# Tuning a minibinder against the ATP synthase epsilon chain

The target was the ATP synthase epsilon chain from *Kushneria*.

Target sequence: MATMQCNIVSAERNIFAGEVERVVAISVLGELGILRGHEPTLTELKPGPVRIIHDGGEEEIYFVSGGFLEVQPNMVIVLADSADRARDLDAAEAEKARDEARSALQGKNSEMDYQQALAEIEAATARLRTLSQLRNRRGNS

Starting minibinder: SLMEKIIEEGKEIVEDVEEAVEQAEEMAETDAEFTREKAKYGFRKAIRAHRKLRKKAGDNEEGKELMAKLREFLLRIIKLLFENPD

Predicted complex (target, then binder):
């Protein structure tokens, strides 16, 4: 019954727009669940899934690469650097990217930038986590 | 210094975002396409700048001030992009 307007946008396009019951996102400070009436807030998001729960319980999952979550009592907006529907992600590509980054860390190449390799592992892991959430949703039906 | 350089770059971007938002607001009732394009430009610039400032100048008082300005502009940009008169 209680719904709010939700938008997921990037600089290039409007990825989602609609009435939703609940939005779940991962902020830099932790996981947030947003319902209608939530106090106003603006927070930075970590790379990861954004779950849209519709009235009636149906869920949609998007992967965002980072951005902001802006909350008002009747509206929530995800301001994303980039975003894709989770069903469009490729698990094989994500596993390959993770494995390549792990191999780079284990190599005897001491000149490799650990920070870059760690960032690549984090991004690939977030994609795989997003795909796992999508798979669990399918398995639940 | 490196911090002064980061803050100077941030101020320039904040001014670019401010100008884009003001231009979009000025044309909001007369040219929807111009308004959307300027708002999207400001949005992209503001998000990138806020992330950079949080990472590199997050504990710096001027950095915090610039981030607060960017958040205010982001809220105005959201209004421009998603406010639909009935």
């Amino acid at each position: 019954m209680a719904t709010m307007q939700c938008n997921i946008v990037s600089a290039e396009r409007n990825i989602f727009a609609g009435e939703v019951e609940r939005v779940v996102a991962i902020s830099v400070l932790g996981e947030l669940g947003i319902l209608r009436g939530h106090e106003p807030t603006l927070t930075e998001l970590k790379p990861g899934p954004v779950r849209i729960i519709h009235d009636g319980g149906e869920e949609e999952i998007y992967f965002v690469s980072g951005g902001f979550l802006e909350v008002q009592p009747n509206m929530v907006i995800v301001l994303a650097d980039s975003a894709d529907r989770a069903r469009d992600l490729d698990a094989a590509e994500a596993e390959k990217a993770r494995d390549e980054a792990r191999s780079a860390l284990q190599g005897k190449n001491s000149e490799m930038d650990y920070q870059q390799a760690l960032a690549e592992i984090e991004a690939a892991t977030a994609r795989l986590r997003t795909l796992s959430q999508l798979r669990n949703r399918r398995g639940n039906s | 210094s490196l911090m002064e350089k980061i803050i100077e770059e941030g101020k320039e971007i904040v001014e670019d975002v401010e100008e884009a938002v003001e231009q979009a607001e000025e044309m909001a009732e007369t040219d929807a396409e111009f308004t959307r394009e300027k708002a999207k430009y400001g949005f992209r610039k503001a998000i990138r700048a806020h992330r950079k400032l949080r990472k590199k100048a997050g504990d710096n008082e001027e950095g915090k001030e610039l981030m607060a300005k960017l958040r205010e502009f982001l809220l105005r940009i959201i209004k421009l992009l998603f406010e639909n008169p009935d």

Every structure and binding effect described here was predicted by computer, not measured.

## Helices 2 and 3 of the binder

The first mutant carried p.Lys40Arg, and all told it was predicted to bind no differently from the starting design. The binder's Lys40, on helix 2, had only grazed the target's loop residues Ala11 and Glu12. Arginine preserved the positive charge, but the mutant could not be placed reliably, so its contacts were unknown.

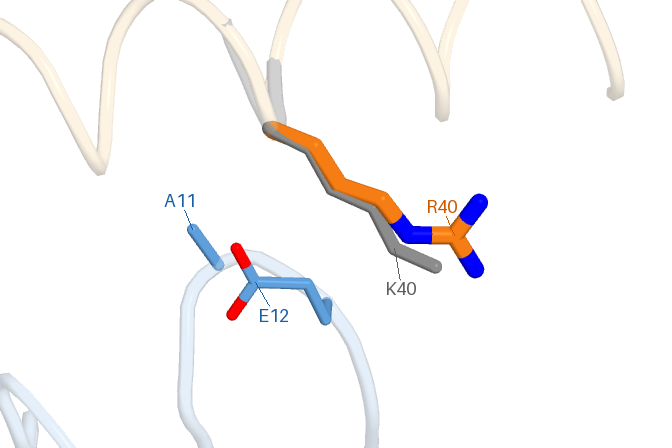
Binder substitution p.Lys40Arg overlaid on the earlier pose, with the old side chain in gray, the new one in orange and target Ala11 and Glu12 in blue. Here and below, any dashes link polar atoms that lie close in one sampled model; the description keeps to bonds found in a majority of the models.

Applied to helix 3, p.Leu75Lys yielded a predicted equal of the running best, which was still the starting design. Leucine had rested against the target's Glu70, whereas lysine just brushed its Leu42. A positive charge near a glutamate might have formed a salt bridge, but none appeared.

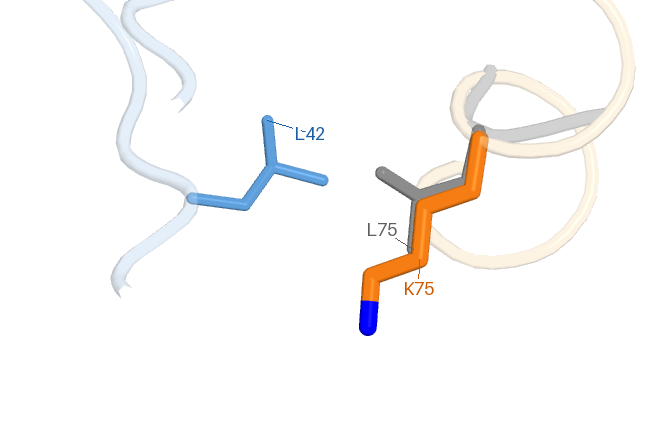
Binder p.Leu75Lys beside target Leu42, with the old binder overlaid on the new pose.

Computed binding strength for p.Arg44His seemed level with the running best. On helix 2, Arg44 had leaned on the target's Ala11 and formed a salt bridge with its Glu12. Histidine is shorter and mostly uncharged, and with no dependable model of the mutant, the tolerance went unexplained.

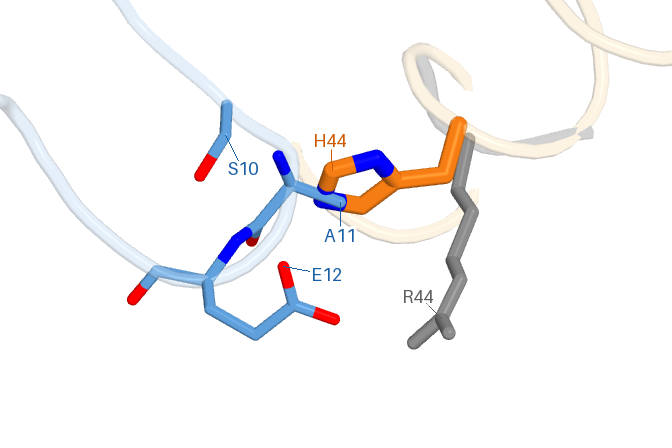
Binder p.Arg44His overlaid on the earlier pose, near target Ser10, Ala11 and Glu12.

If I had to sum up the prediction for p.Arg71His with p.Leu75Pro in a word, it'd be neutral. On helix 3, histidine kept arginine's contact with target Leu42, while proline gave up leucine's hold on target Glu70. Elsewhere, binder Arg54 settled against target Glu44, and binder Phe82 traded target Ile77 for Asn14. Proline usually strains a helix, yet the pair showed no net cost.

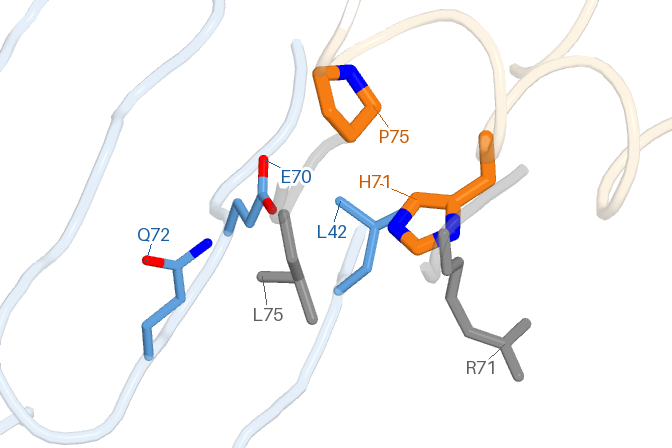
Binder p.Arg71His and p.Leu75Pro with target Leu42, Glu70 and Gln72.

Versus the running best, p.Arg51Lys with p.Phe82Glu was predicted to bind worse. Arg51 on helix 2 had paired with the target's negatively charged Asp81, and Phe82 on helix 3 had covered the target's Asn7, Val9 and Ile77. Putting a charge on that largely greasy patch was a plausible cause, but the mutant's position was uncertain and neither substitution was tested alone.

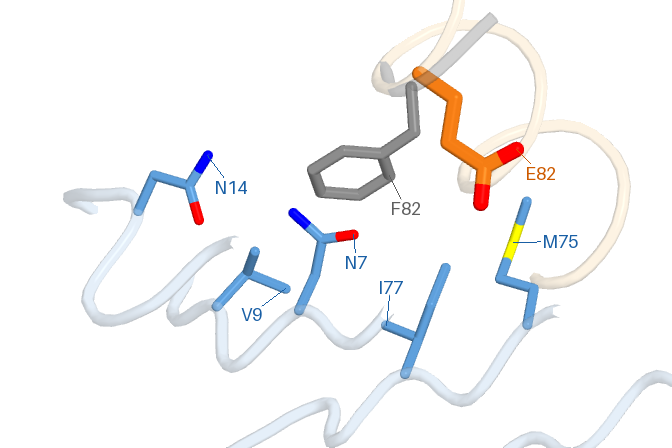
Binder p.Phe82Glu overlaid on the earlier pose, near target Asn7, Val9 and Ile77.

All told, the p.Phe43His mutant was expected to bind more weakly. Phe43 on helix 2 had lain across the target's Ser10, Ala11 and Leu79. No trustworthy arrangement emerged for the mutant, though a polar ring was probably a poorer partner for that hydrophobic leucine.

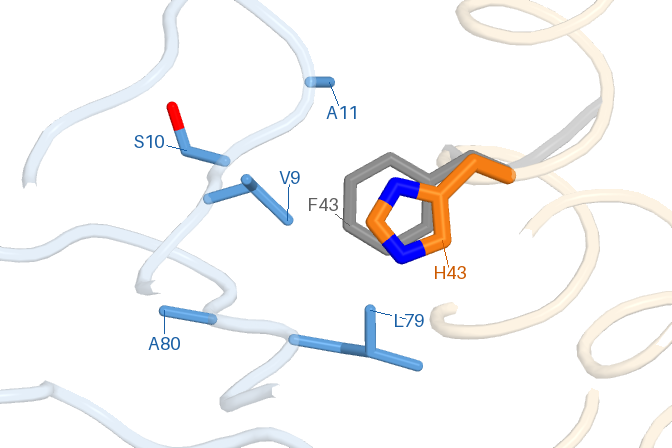
Binder p.Phe43His overlaid on the earlier pose, near target Ser10, Ala11 and Leu79.

Applied together, p.Arg54Glu and p.Arg71Val yielded a looser binder in the prediction. Binder Arg54 had made a salt bridge to target Glu44, and binder Arg71 had met target Leu42. The charge reversal may have set two acids against each other, but an unresolved pose and the accompanying valine left the blame unassigned. The starting design remained the running best.

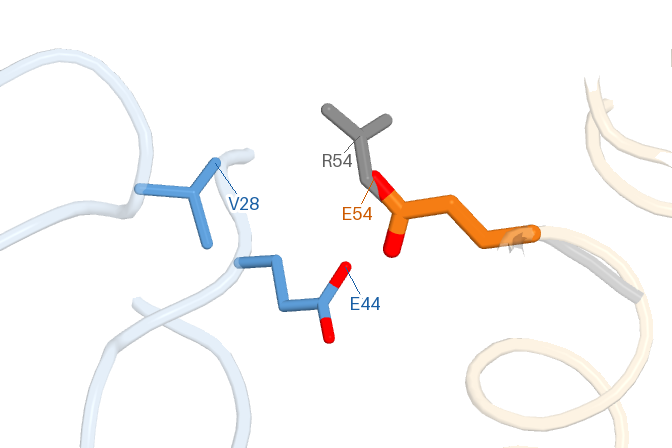
Binder p.Arg54Glu overlaid on the earlier pose, near target Val28 and Glu44.

## The target's helical surface and Asp81

Predicted binding strength for p.Lys56Met seemed higher than for the running best. Lys56 on helix 2 had lacked a lasting partner, but methionine lay against Glu111, Met112 and Gln115 in a helical stretch of the target. Its flexible, uncharged side chain likely suited both the target's methionine and the carbon stems of the polar neighbours. This mutant became the running best.

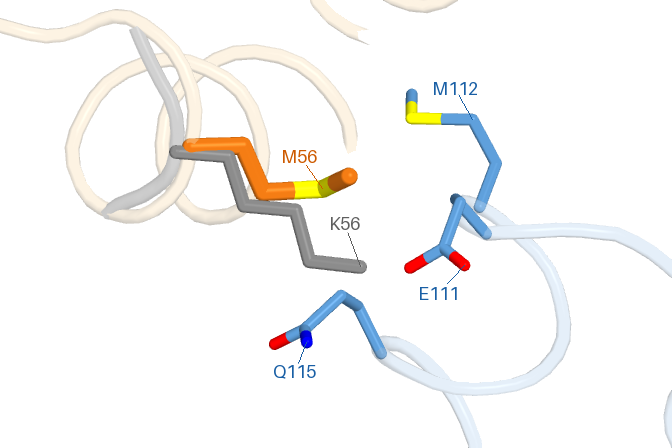
Binder p.Lys56Met with target Glu111, Met112 and Gln115, the old binder overlaid on the new pose.

In a word, the forecast for p.Arg51Glu with p.Leu75Val was worse. In the running best, binder Arg51 now only skimmed the target's Glu44, Ser65, Gly66 and Ala119, while binder Leu75 still touched target Glu70. The mutant had no reliable placement. An acid near Glu44 may have been repelled, although the shorter valine could also have mattered.

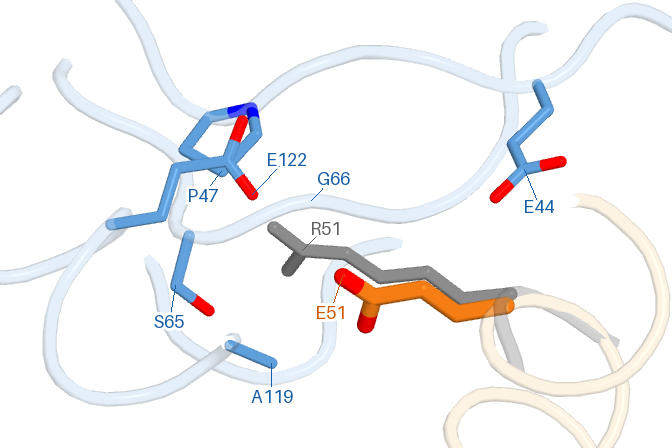
Binder p.Arg51Glu overlaid on the earlier pose, near target Glu44, Ser65, Gly66 and Ala119.

Versus the running best, p.Arg48Leu bound worse in the modelling. Arg48 on helix 2 had pressed against the target's Asp81 and formed a salt bridge with it. Leucine cannot offer that charge pairing, which was the likely loss, though where the mutant sat remained unclear.

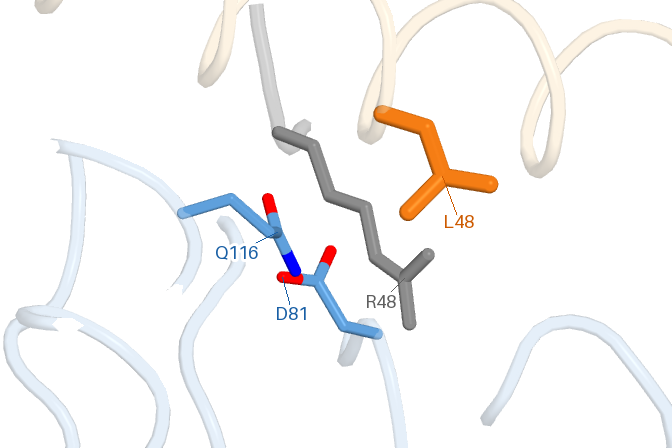
Binder p.Arg48Leu with target Asp81 and Gln116.

All told, the mutant combining p.Lys52Tyr and p.Phe82Val was predicted to bind far more strongly. Lys52 on helix 2 had hydrogen-bonded to target Gln116, whereas tyrosine spread over the target's Glu111, Met112 and Gln115. On helix 3, Phe82 had been touching target Val9, and the smaller valine met target Ile77 instead.

Binder Ile13, Phe43 and Arg48 also gained packing against target Met112, Ala80 and Gln116, respectively, while binder Ile47 left target Leu79. A broad ring on the helical surface and a compact hydrophobe on the strands may have seated the whole binder better. Their contributions could not be separated, and both were carried forward.

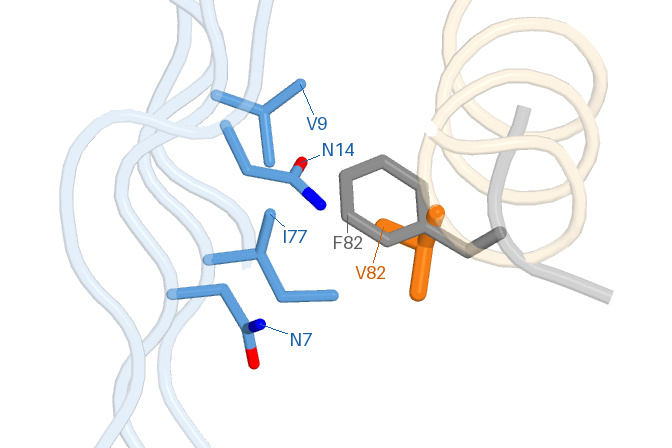
Binder p.Phe82Val with target Asn7, Val9, Asn14 and Ile77.

## The strands around target Phe68 and Leu79

Applied to this new running best, p.Ile47Arg and p.Leu75Tyr yielded weaker predicted binding. Arginine on helix 2 kept isoleucine's contacts with target Gly67 and Phe68 and added salt bridges to target Glu44 and Asp81. Tyrosine retained leucine's contact with target Glu70 but not with Leu42.

Binder Arg48 gained a salt bridge to target Asp113, while binder His50 lost its hydrogen bond to target Glu44 and binder Arg54 parted from target Val28. Burying a charge means stripping away its water, a cost the new salt bridges perhaps failed to repay, though the bulky tyrosine could equally have been responsible.

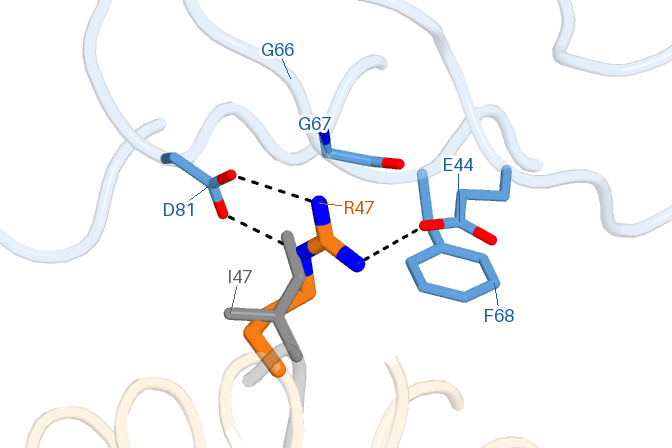
Binder p.Ile47Arg with target Glu44, Gly67, Phe68 and Asp81.

Modelled binding strength for p.Phe43Leu seemed far higher than for the running best. Phenylalanine had spanned the target's Ala11, Leu79, Ala80 and Asp81, and leucine touched only Leu79. However, binder Arg44 gained contact with target Ala11 and a hydrogen bond to the backbone of target Asp81, and binder Ile47 reached target Ala80.

On helix 3, Leu75 and Ile78 let go of target Glu70 and Ile77, respectively. A smaller side chain that stayed hydrophobic, unlike the earlier histidine, probably let its helix 2 neighbours fit more closely. The substitution was kept.

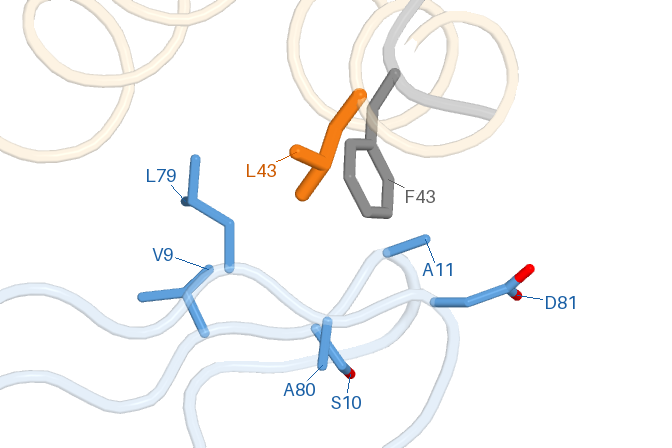
Binder p.Phe43Leu with target Ala11, Leu79, Ala80 and Asp81.

If I had to sum up the prediction for p.Glu9Val with p.His50Ile, it'd be far worse. Glu9 on helix 1 had rested on target Met112, a contact valine did not sustain. On helix 2, isoleucine still met target Phe68 but could not reproduce histidine's hydrogen bond to target Glu44.

Binder Arg44 lost its hydrogen bond to the target's Asp81 backbone, and binder Ile47 and Arg71 came away from target Asp81 and Phe68, respectively. Gains elsewhere, including hydrogen bonds from binder Lys40 and Arg48, evidently did not compensate. Histidine's mix of packing and polarity may have mattered, but its loss was not tested alone.

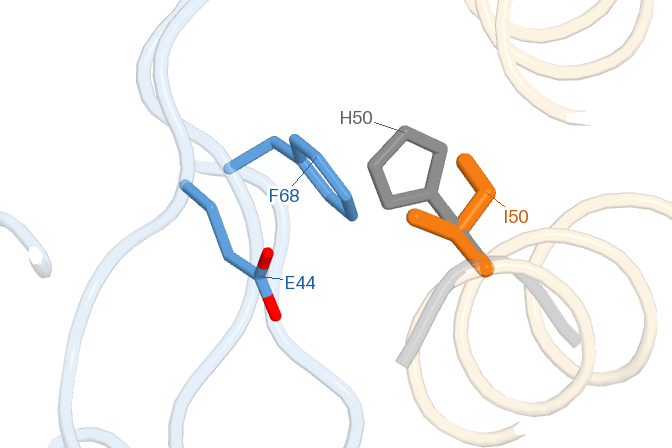
Binder p.His50Ile with target Glu44 and Phe68.

Versus the running best, p.Leu43Trp was computed to bind far worse. Where leucine had met only the target's Leu79, tryptophan also covered its Val9, Ser10, Ala11 and Ala80. Binder Arg51 gained a salt bridge to target Asp81, and helix 3 recovered some packing. But binder Arg44 lost target Ala11, along with both its salt bridge and its backbone hydrogen bond to Asp81. The large ring apparently enlarged its own footprint at a valuable neighbour's expense.

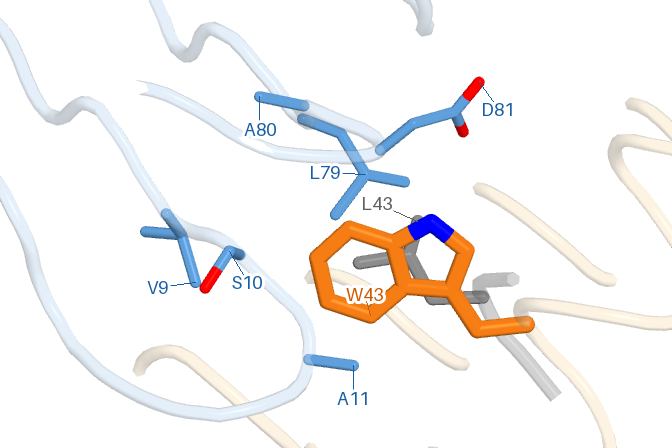
Binder p.Leu43Trp with target Val9, Ser10, Ala11, Leu79, Ala80 and Asp81.

All told, the mutant with p.Ala49Leu and p.Ile78Gly was expected to bind more strongly. Ala49 on helix 2 had made no stable contact, and leucine only grazed target Met112. Ile78 on helix 3 had sat against target Glu70 and Leu79, whereas glycine scarcely reached the target's Ile77 and Leu79.

Those local changes did not explain the gain. A small repositioning might have, since binder Lys40 acquired a hydrogen bond to the backbone of target Glu12, and binder Leu43 and Leu75 picked up target Ser10 and Glu70, respectively. Both substitutions joined the running best.

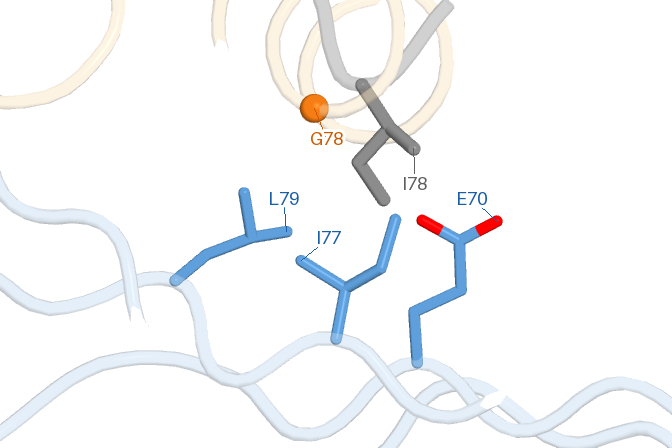
Binder p.Ile78Gly with target Glu70, Ile77 and Leu79.

## The target's Glu12 loop and the binder's periphery

Applied to this binder, p.Lys40Arg and p.Leu75Ile yielded a predicted match for the running best. Arginine kept lysine's packing with target Ala11 and Glu12, extended to target Arg13, and hydrogen-bonded to target Asn14 instead of the Glu12 backbone. Isoleucine, like leucine, touched target Leu42 and Glu70, while binder Asp86 lost contact with target Arg13. It looked like an even trade, and neither substitution was kept.

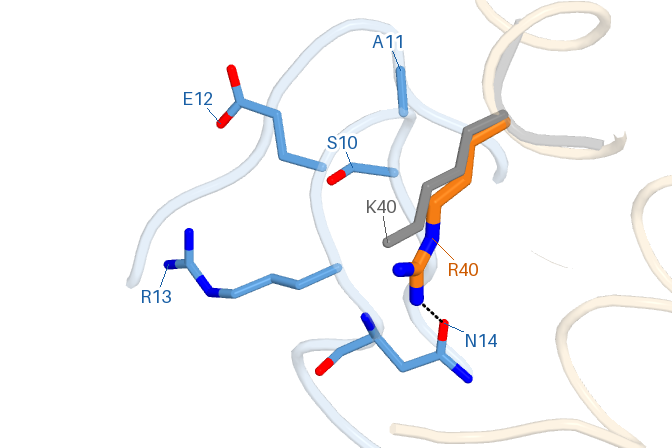
Binder p.Lys40Arg with target Ala11, Glu12, Arg13 and Asn14.

Computed binding strength for p.Lys5Glu with p.Thr30Lys seemed level with the running best. Binder position 5 lay on helix 1 and position 30 in a loop, and neither engaged the target steadily before or after. That probably explained why the charge changes mattered so little, and they were not carried forward.

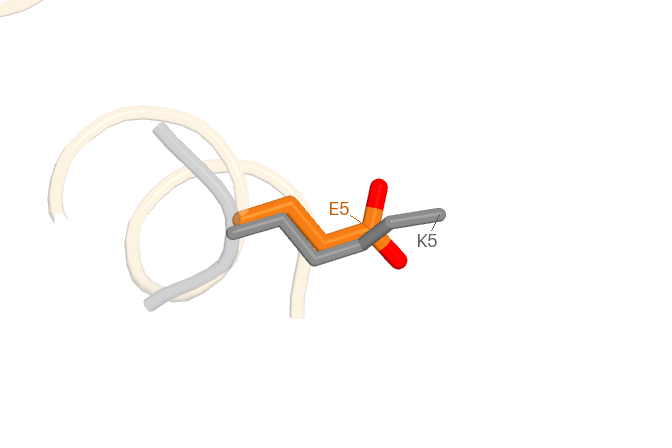
Binder p.Lys5Glu, with no target residue close enough to draw.

## The interface as a whole

The best design overall combined p.Phe43Leu, p.Ala49Leu, p.Lys52Tyr, p.Lys56Met, p.Ile78Gly and p.Phe82Val. It was predicted to bind far better than the start, and its interface was modelled with confidence.

Final sequence: SLMEKIIEEGKEIVEDVEEAVEQAEEMAETDAEFTREKAKYGLRKAIRLHRYLRKMAGDNEEGKELMAKLREFLLRIGKLLVENPD

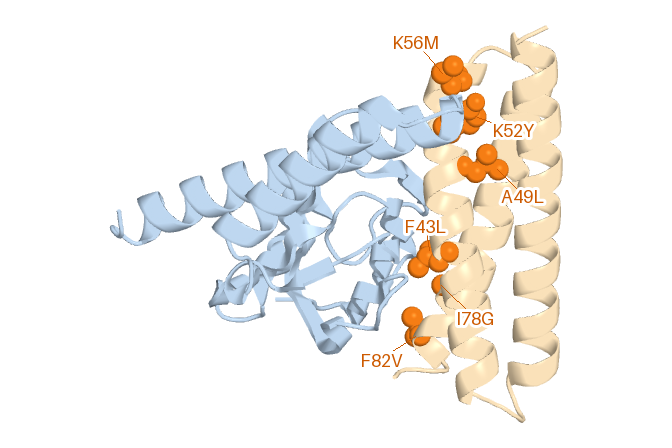
The whole final complex, with the target in pale blue, the binder in pale orange and side chains that differ from the start as orange spheres.

The predictions favored an interface carried by binder helix 2. Against target Leu79, binder position 43 did best with a medium-sized hydrophobe, leucine. Beside it, binder Ile47 and His50 covered target Phe68, with the histidine also hydrogen-bonding to target Glu44. Arginines answered the surrounding acids: binder Arg44 paired with target Glu12 and Asp81, Arg48 with Asp81, and Arg54 with Glu44, although histidine had been tolerated at position 44 in the starting design.

On the target's helical surface around Met112, the predictions favored large, uncharged side chains: methionine at binder position 56 and, tested only alongside Val82, tyrosine at 52. Helix 3 supplied hydrophobic support, with its Leu74 on target Phe68, Leu81 on target Val9 and Val82 on target Ile77. Binder position 40 accepted lysine or arginine, and position 75 tolerated several replacements.

The predictions disfavored a polar or oversized ring at binder position 43 and leucine in place of Arg48. With less certainty, because the substitutions came in pairs, they also argued against acids at binder positions 51, 54 and 82, arginine at 47, and the loss of His50. Above all, they favored side chains that let their neighbours fit, even over ones that touched more of the target themselves.